The target is the anti-sigma F factor of Protochlamydia.

Target sequence: MHKKTFSASLASLHGMLEFIQAYGQKKSIDTFVLNKIILAAEEALVNIIHYGYPEKNGTIEITCEEPGRKPGIRILIKDQGIPFNPVEKAPSGKDYNPEELKVGGYGIYIFVGIMDRVEYRRRDEGNILSLIKYL

Starting binder sequence: MSKEEKNKEKLEEALKLLEKAKKEKNVEAAEKAFKLLEEYVEEVPDMPKEYKVIFILYIKRLRSTPKDDELYGLHLEQFIVAINIYRQEYQ

This is the structural model for those sequences.
């Protein structure tokens, strides 16, 4: 089973990252690559913990799986918080001017620099963020 | 000492200061590290642009986060991890 639900809290963050790390280790993902994946996942999870639930009462469901027919990892992060699309405000390309970036909008640069695909969907009153790294 | 060696030492010193800032909640050590890292970004011509962006964004995030905010320690740890990833890949 590669799916688990956590309280949307900083106290649960370590457990969330350990869950993802254990999946990557079981799939024999190179340690250096897995550390990069964990950094991207941590950024996404921290955003949900701090911005997704203004009332601070929610859950995060994490699924780790293969991304279809290509070798790799897909991390699906589901929450029932307010709408929050971390990729909506991404400028085109990687030629950003850091001086012009706002603090609340920069998580996308971490995802784009590390993951091969980042996809967001709002469905059934919840957010689904998909982080994909191919091997 | 070569420029490359000076830049490596600057990165290593910044990491030590960030670990101290994390362990001791030392804002002054953090700011000293940020200045070293800003110099590193400006002085290393072949640093990949994505890491230049990541370094500057983490510095901006940490400077705008009060030290008693529950996210401060996590953002500091995230930055340390990002720097070490860069170091392993390009140093």
């Amino acid at each position: 089973m590669h799916k688990k639900t956590f309280s949307a809290s900083l106290a649960s963050l370590h457990g969330m990252l350990e869950f993802i790390q254990a999946y990557g280790q079981k799939k024999s993902i190179d340690t250096f690559v897995l550390n990069k994946i964990i950094l991207a996942a941590e950024e996404a999870l921290v955003n949900i913990i701090h911005y997704g639930y203004p009332e601070k009462n929610g859950t995060i469901e994490i699924t780790c799986e293969e991304p279809g027919r290509k070798p790799g990892i897909r991390i699906l992060i589901k929450d029932q918080g307010i709408p929050f699309n971390p990729v909506e405000k991404a400028p085109s390309g990687k030629d950003y001017n850091p001086e012009e970036l706002k603090v609340g909008g920069y998580g996308i640069y971490i995802f784009v620099g590390i993951m091969d695909r980042v996809e967001y969907r709002r469905r059934d009153e919840g957010n689904i963020l998909s982080l994909i790294k191919y091997l | 000492m070569s420029k490359e060696e000076k830049n490596k030492e600057k990165l290593e010193e910044a990491l030590k200061l960030l670990e101290k800032a994390k362990k001791e909640k030392n804002v002054e050590a953090a700011e000293k590290a940020f200045k070293l890292l800003e110099e590193y970004v400006e002085e290393v011509p072949d640093m990949p642009k994505e890491y230049k962006v990541i370094f500057i964004l983490y510095i901006k995030r940490l400077r705008s986060t009060p030290k008693d905010d529950e996210l401060y320690g996590l953002h500091l740890e995230q930055f340390i991890v990002a720097i070490n990833i860069y170091r392993q890949e390009y140093q």

All structures and changes in binding described here are computed predictions, not measurements.

## Mutant 1

Against the starting design, the first incumbent, Asp46Ile, Gln78Arg, Ile85Lys and Gln88Lys are predicted to leave a far poorer binder. The mutant cannot be placed reliably on the target. In the incumbent, loop residue Asp46 has no lasting contact, while in helix 4 Gln78 meets target Glu42, Gln88 meets target Phe32, and Ile85 lies against target Phe32, Lys36 and Leu39. A lysine at 85 may suit that partly hydrophobic, partly positive patch badly, though its effect is not isolated.

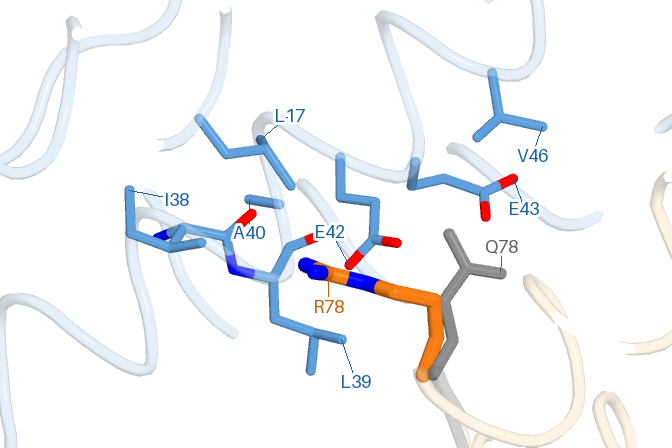
Gln78Arg overlaid on the earlier pose near target Leu39, Glu42 and Glu43, with the old side chain gray, the new one orange and target residues blue. The close-ups each come from a single predicted structure, whose polar contacts are dashed; the text counts only contacts that most of the models share.

## Mutant 2

According to the prediction, Arg61His, Leu71Ile, Val81Thr and Ala82Val make the binder worse at holding the target. Arg61, in helix 3, forms a salt bridge with target Glu43 and rests on target Tyr106. In helix 4, Leu71 meets target His50, and Val81 and Ala82 graze target Leu39. Without a dependable model of the new complex, the cause remains open.

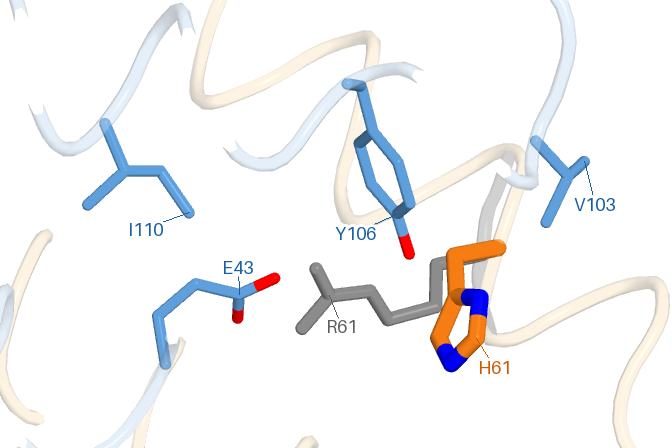
Arg61His overlaid on the earlier pose near target Glu43 and Tyr106.

## Mutant 3

For predicted binding, Val53Thr and Ile85Phe are beneficial, and both are carried forward. Val53, in helix 3, touches target Tyr109; threonine keeps that contact, reaches target Tyr96 and Pro98, and hydrogen-bonds to Tyr96. Phe85 retains the isoleucine's partners and adds target Asn35. Binder Lys49 and Lys52 also gain contacts around target Pro98. Threonine offers a hydroxyl with almost the shape of valine, and phenylalanine offers a broader surface, so either could contribute.

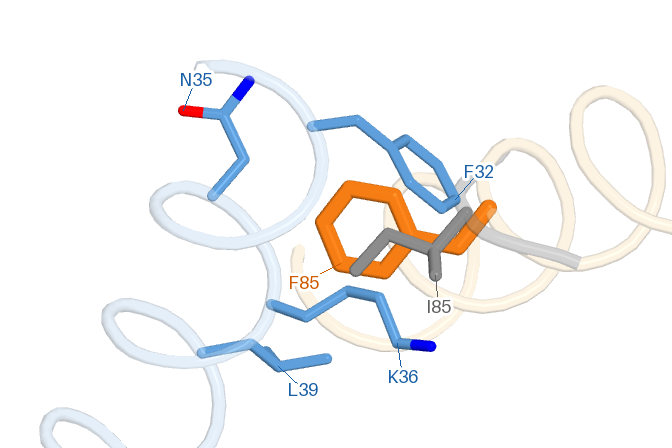
Ile85Phe beside target Phe32, Asn35, Lys36 and Leu39.

## Mutant 4

The binder bearing Lys52Ser and Leu74Met is expected to stick to the target less well than the incumbent. In helix 4, Met74 keeps the leucine's contact with target Val46 and adds target Leu13. In helix 3, however, Ser52 loses the lysine's contact with target Pro98, and the hydrogen bond from binder Thr53 to target Tyr96 disappears. The shorter side chain may loosen this end of the interface.

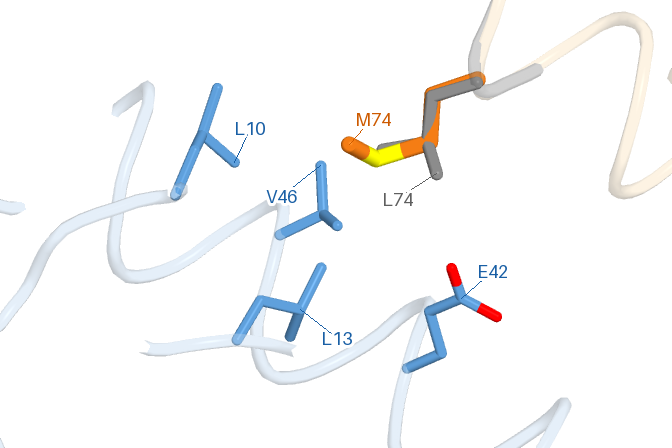
Leu74Met beside target Leu10, Leu13, Glu42 and Val46.

## Mutant 5

Against the incumbent, Gln78Arg and Glu89Lys are predicted to leave a much poorer binder. No trustworthy arrangement of the complex emerges. Gln78 lies against target Leu39 and Glu42, while Glu89, in helix 4, touches target Phe32 and forms a salt bridge with target Lys36. Reversing its charge would replace that attraction with repulsion, a plausible cause of the decline.

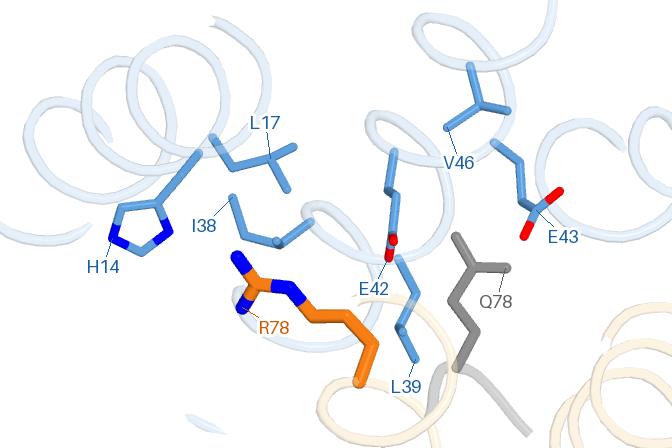
Gln78Arg near target Leu39, Glu42 and Glu43.

## Mutant 6

According to the prediction, Lys49Tyr and Arg61Tyr make the binder worse at holding the target. Lys49, in helix 3, hydrogen-bonds to the backbone of target Lys94 and Tyr96 and lies along Tyr96 and Pro98. Tyrosine engages only Lys94, perhaps because a rigid ring follows the target loop less readily than a flexible chain. Tyr61 loses the arginine's contacts with target Glu43 and Tyr106.

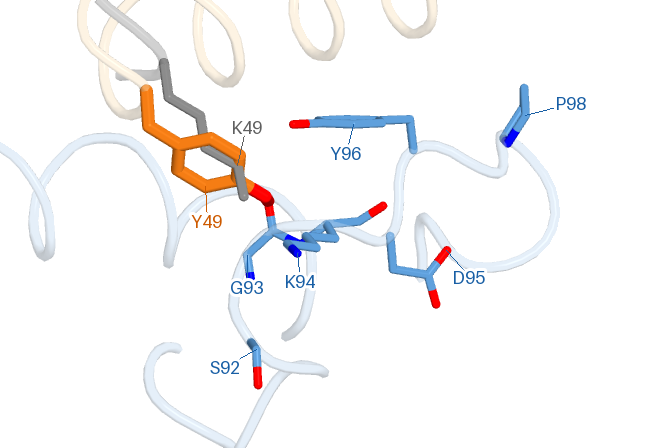
Lys49Tyr beside target Lys94, Tyr96 and Pro98.

## Mutant 7

For predicted binding, Lys52Arg, Lys60Gln, Glu70Trp and Glu89Asp are very harmful. The mutant's placement is uncertain, so only the old contacts can be read. Lys52 meets target Pro98, and Lys60, in helix 3, hydrogen-bonds to the backbone of target Glu99 and Leu101. Loop residue Glu70 pairs with target Lys56, which tryptophan cannot do. Asp89 keeps its charge but may be too short to reach target Lys36.

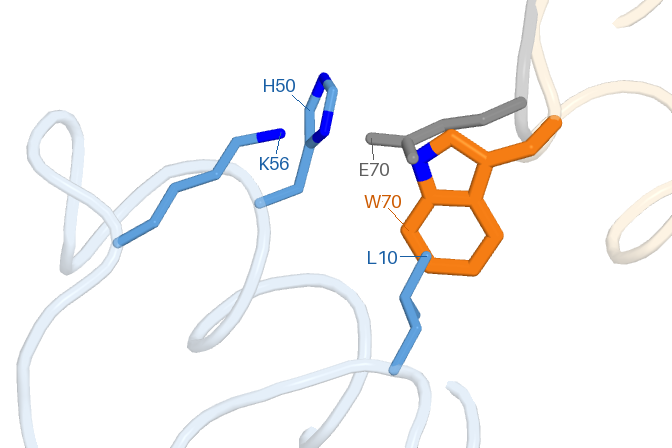
Glu70Trp overlaid on the earlier pose near target Leu10, His50 and Lys56.

## Mutant 8

The binder bearing Leu57Met, Lys60Arg, Arg61His and Gln78Leu is modelled as sticking less well than the incumbent. Met57, in helix 3, preserves the leucine's contacts with target Leu101 and Tyr109. Arg60 loses the lysine's backbone hydrogen bonds, His61 trades target Glu43 and Tyr106 for a faint touch on target Val103, and Leu78 keeps target Glu42 but not Leu39. The losses are too dispersed to assign to one mutation.

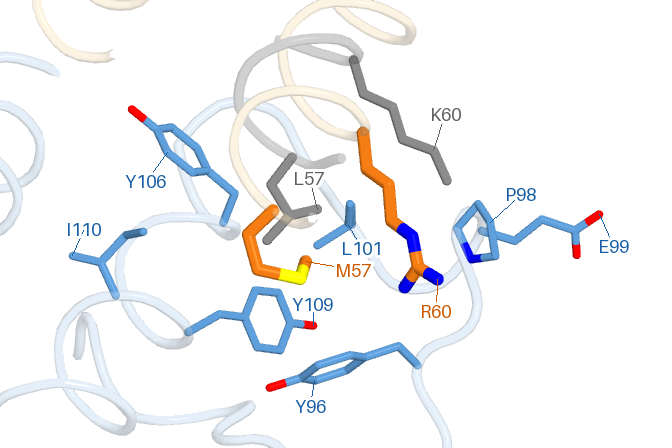
Lys60Arg and Leu57Met near target Glu99, Leu101, Tyr106 and Tyr109.

## Mutant 9

Against the incumbent, Ile56Val and Glu89Leu are predicted to leave a far poorer binder. Ile56, in helix 3, rests on target Pro98 and Glu99; valine, one carbon smaller, holds neither, and binder Lys49 and Lys52 also lose Pro98. Leu89 gives up target Phe32 and the salt bridge, merely brushing target Lys36. Both ends of this contact surface appear to suffer.

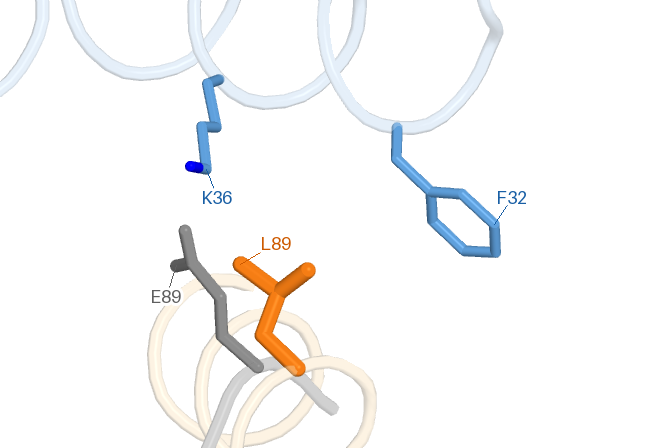
Glu89Leu near target Phe32 and Lys36.

## Mutant 10

According to the prediction, Arg61Glu and Gln88Lys make the binder better at holding the target, and this mutant becomes the incumbent. Glu61 still touches target Tyr106 but now faces a like charge in target Glu43, and Lys88 has less contact with target Phe32 than glutamine does. Neither change explains the gain. It may arise elsewhere, since binder Glu50 gains a salt bridge with target Lys36, binder Tyr51 meets the same lysine, and binder Leu57 reaches target Ile110. The bridge from position 61 is evidently dispensable.

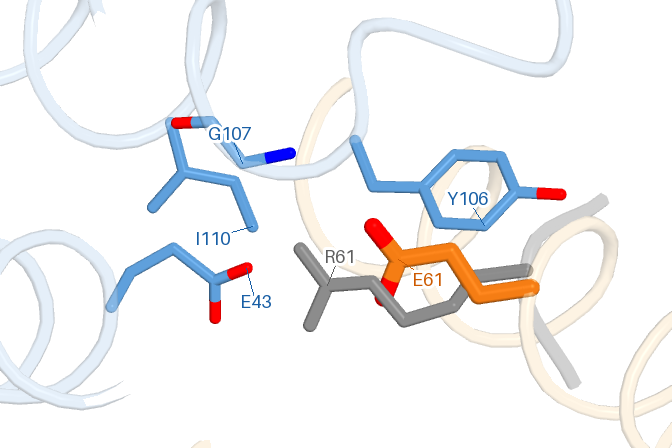
Arg61Glu beside target Glu43, Tyr106 and Ile110.

## Mutant 11

For predicted binding, Leu74Phe, Gln78Arg, Val81Thr and Lys88Gln are beneficial, and all pass into the new incumbent. Phe74 keeps the leucine's contacts with target Leu10, Leu13 and Val46 and extends to target Glu42. Arg78 stays against Glu42 and adds a salt bridge with target Glu43, a natural match for this acidic pair. The restored Gln88 hydrogen-bonds to target Asn35, while Thr81 loses a marginal contact with target Leu39. Arg78 also occurs in mutants 1 and 5, whose poor showing may therefore reflect their other mutations or the different background.

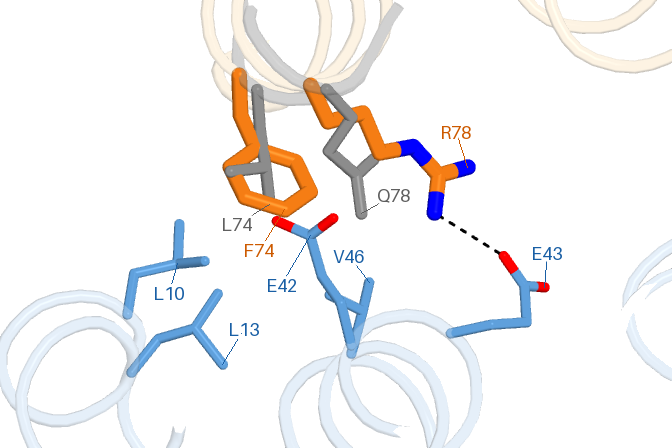
Leu74Phe and Gln78Arg beside target Leu10, Leu13, Glu42, Glu43 and Val46.

## Mutant 12

The binder bearing Leu57Glu, Tyr58Met, Lys60Ser and Glu89Leu is expected to stick far less well than the incumbent. Its position on the target is unresolved. Leu57 sits among target Leu101, Tyr106 and Ile110, its neighbour Tyr58 also meets Ile110, and Lys60 now makes only light contacts. A carboxylate in this hydrophobic patch is probably costly, as is removing the charge that pairs position 89 with target Lys36.

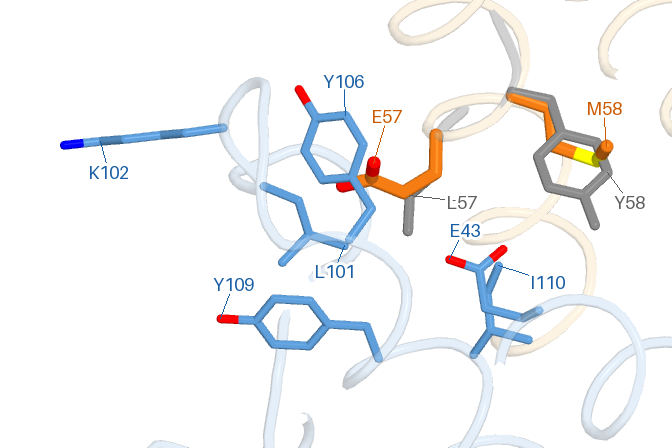
Leu57Glu and Tyr58Met overlaid on the earlier pose near target Leu101, Tyr106 and Ile110.

## Mutant 13

Against the incumbent, Glu50Tyr, Glu61Met, Phe74Leu and Phe85Leu are predicted to leave a much poorer binder. Tyr50, in helix 3, exchanges the salt bridge with target Lys36 for contact with target Gly113 and Ile114. Met61 leans more on target Tyr106, Leu74 only skims target Leu10, and Leu85 loses target Leu39 while gaining Phe32 and Lys36. Binder Lys49 also loses its backbone hydrogen bonds, suggesting a wider shift that the new contacts do not offset.

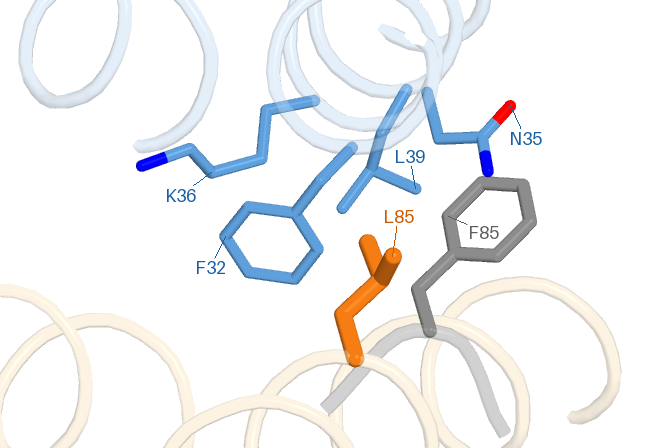
Phe85Leu beside target Phe32, Asn35, Lys36 and Leu39.

## Mutant 14

According to the prediction, Phe74Val and Tyr90Phe make the binder about as good at holding the target as before, and the incumbent stands. Val74 retains target Leu10 but loses Leu13, Glu42 and Val46. Phe90, in helix 4, drops the tyrosine's slight contact with target Lys36. The contacts do not explain this tolerance, but it suggests that a large ring at 74 is not essential.

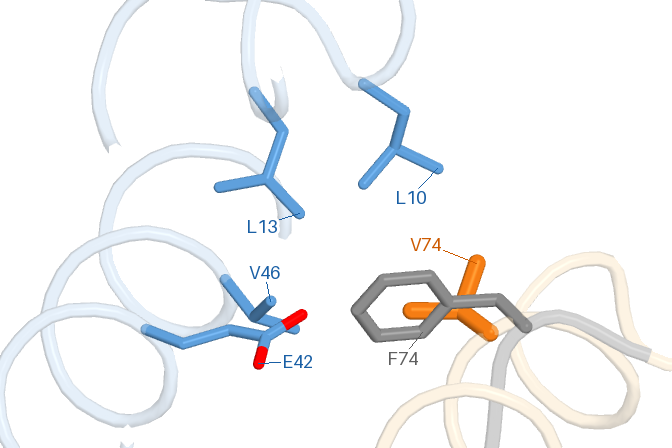
Phe74Val near target Leu10, Leu13, Glu42 and Val46.

## Mutant 15

For predicted binding, Tyr58Gly and Glu89Trp are severely harmful. No credible binding geometry is found. Glycine removes the side chain that meets target Ile110 and may destabilize helix 3. Tryptophan could in principle lie against target Phe32, but cannot replace the salt bridge with target Lys36. Either change could be responsible.

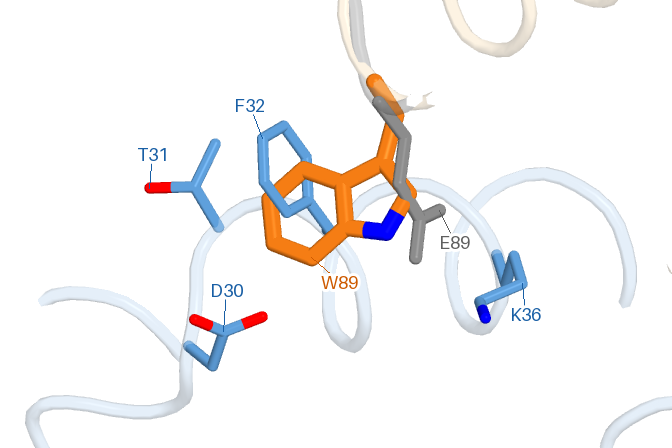
Glu89Trp overlaid on the earlier pose near target Phe32 and Lys36.

## Mutant 16

The binder bearing Thr53Tyr and Ile56Tyr is modelled as sticking far less well than the incumbent. Tyr53 still touches target Tyr96 and Tyr109 but loses Pro98 and the threonine's hydrogen bond. Tyr56 keeps target Pro98 and trades Glu99 for Tyr106. Binder Lys49 loses its hold on Tyr96 and Pro98, so the bulky rings may be crowding the target loop away.

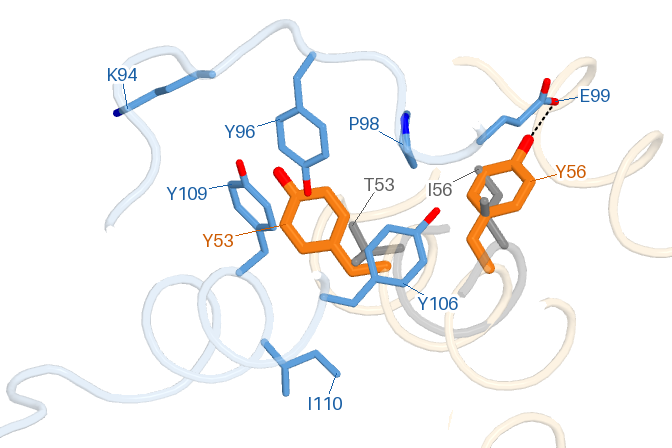
Thr53Tyr and Ile56Tyr near target Tyr96, Pro98, Tyr106 and Tyr109.

## Mutant 17

Against the incumbent, Thr53Leu and Leu57Trp are predicted to leave a far poorer binder. Leu53 keeps target Tyr96 and Pro98 and exchanges Tyr109 for Leu101, but has no hydroxyl for hydrogen bonding. Trp57 keeps target Ile110 while leaving Leu101 and Tyr106 for Glu43 and Gly107. Fit seems to matter more here than added hydrophobic bulk.

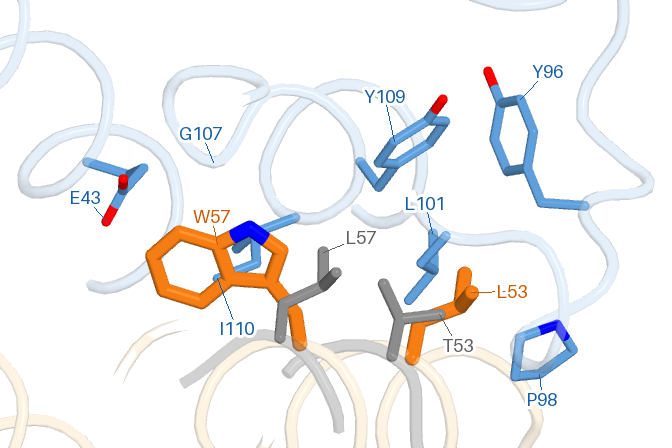
Thr53Leu and Leu57Trp near target Glu43, Tyr96, Pro98, Leu101 and Ile110.

## Mutant 18

According to the prediction, Lys49Pro, Leu57Asp, Arg78Lys and Tyr90Glu make the binder much worse at holding the target. The complex is too uncertain to interpret directly. Proline cannot supply the lysine's hydrogen bonds to target Lys94 and Tyr96, and aspartate brings a charge to the patch around target Leu101 and Ile110. These seem likelier causes than Lys78, which remains positive beside target Glu43, or the change at peripheral Tyr90.

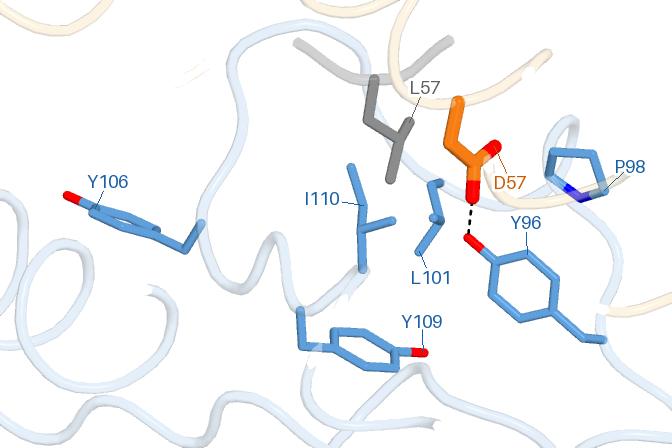
Leu57Asp overlaid on the earlier pose near target Leu101, Tyr106 and Ile110.

## Mutant 19

For predicted binding, Leu57Tyr, Lys60Ile, Phe74Ser and Glu89Met are very harmful. The prediction settles on no reliable complex. Tyrosine may overfill the leucine's site by target Leu101 and Ile110, while Ile60 replaces a lightly engaged lysine. Serine offers little to target Leu10, Leu13 and Val46, and methionine cannot form the salt bridge with target Lys36. Their separate effects are unknown.

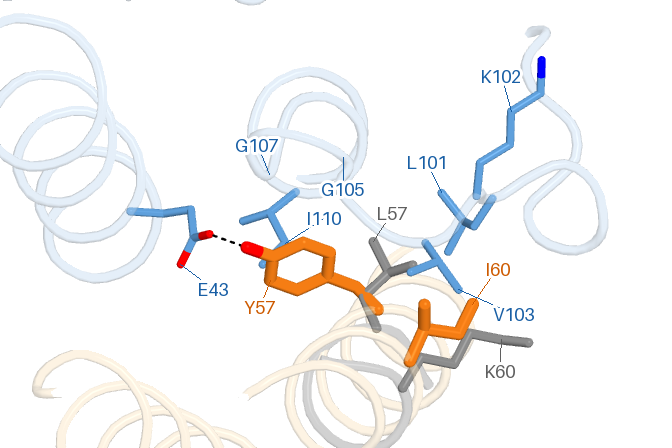
Leu57Tyr and Lys60Ile overlaid on the earlier pose near target Leu101, Val103 and Ile110.

## The final design

The best design is mutant 11, with a confidently modelled interface and far better predicted binding than the start. It carries Val53Thr, Arg61Glu, Leu74Phe, Gln78Arg, Val81Thr and Ile85Phe.

Final binder sequence: MSKEEKNKEKLEEALKLLEKAKKEKNVEAAEKAFKLLEEYVEEVPDMPKEYKTIFILYIKELRSTPKDDELYGFHLERFITAINFYRQEYQ

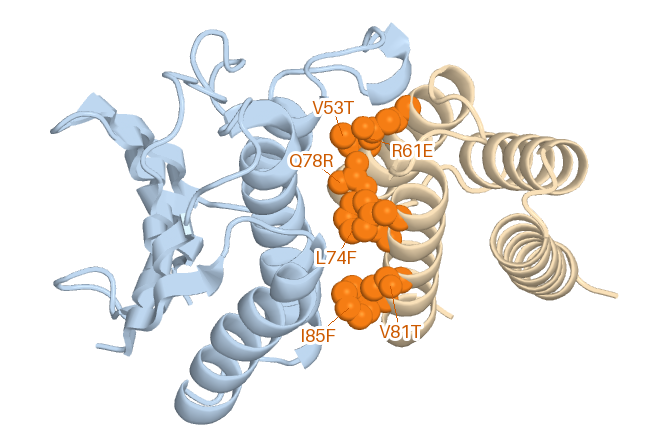
The final complex, with the target pale blue, the binder pale orange and side chains that differ from the start shown as orange spheres.

## What the target asks of a binder

Because every mutant combines changes, preferences at single positions are inferences. On binder helix 3, the predictions favor a close fit to the target surface from Lys94 to Ile110: long lysines at 49 and 52, a small hydrogen-bonding threonine at 53, isoleucine at 56, leucine at 57 and tyrosine at 58. Mutants with larger residues at 53, either a smaller or a larger one at 56, or charged or aromatic ones at 57 all fare much worse. Position 61 need not be positive.

On binder helix 4, the predictions favor a hydrophobic residue at 74, though not necessarily a large one, arginine at 78 beside target Glu42 and Glu43, phenylalanine at 85 against target Asn35 and Leu39, and glutamine at 88 to hydrogen-bond with Asn35. Target Lys36 is best met by binder glutamates at 50 and 89. Every mutant that replaces Glu89, even with aspartate, is predicted to bind far worse, making its loss the change most consistently worth avoiding, alongside disturbing Leu57.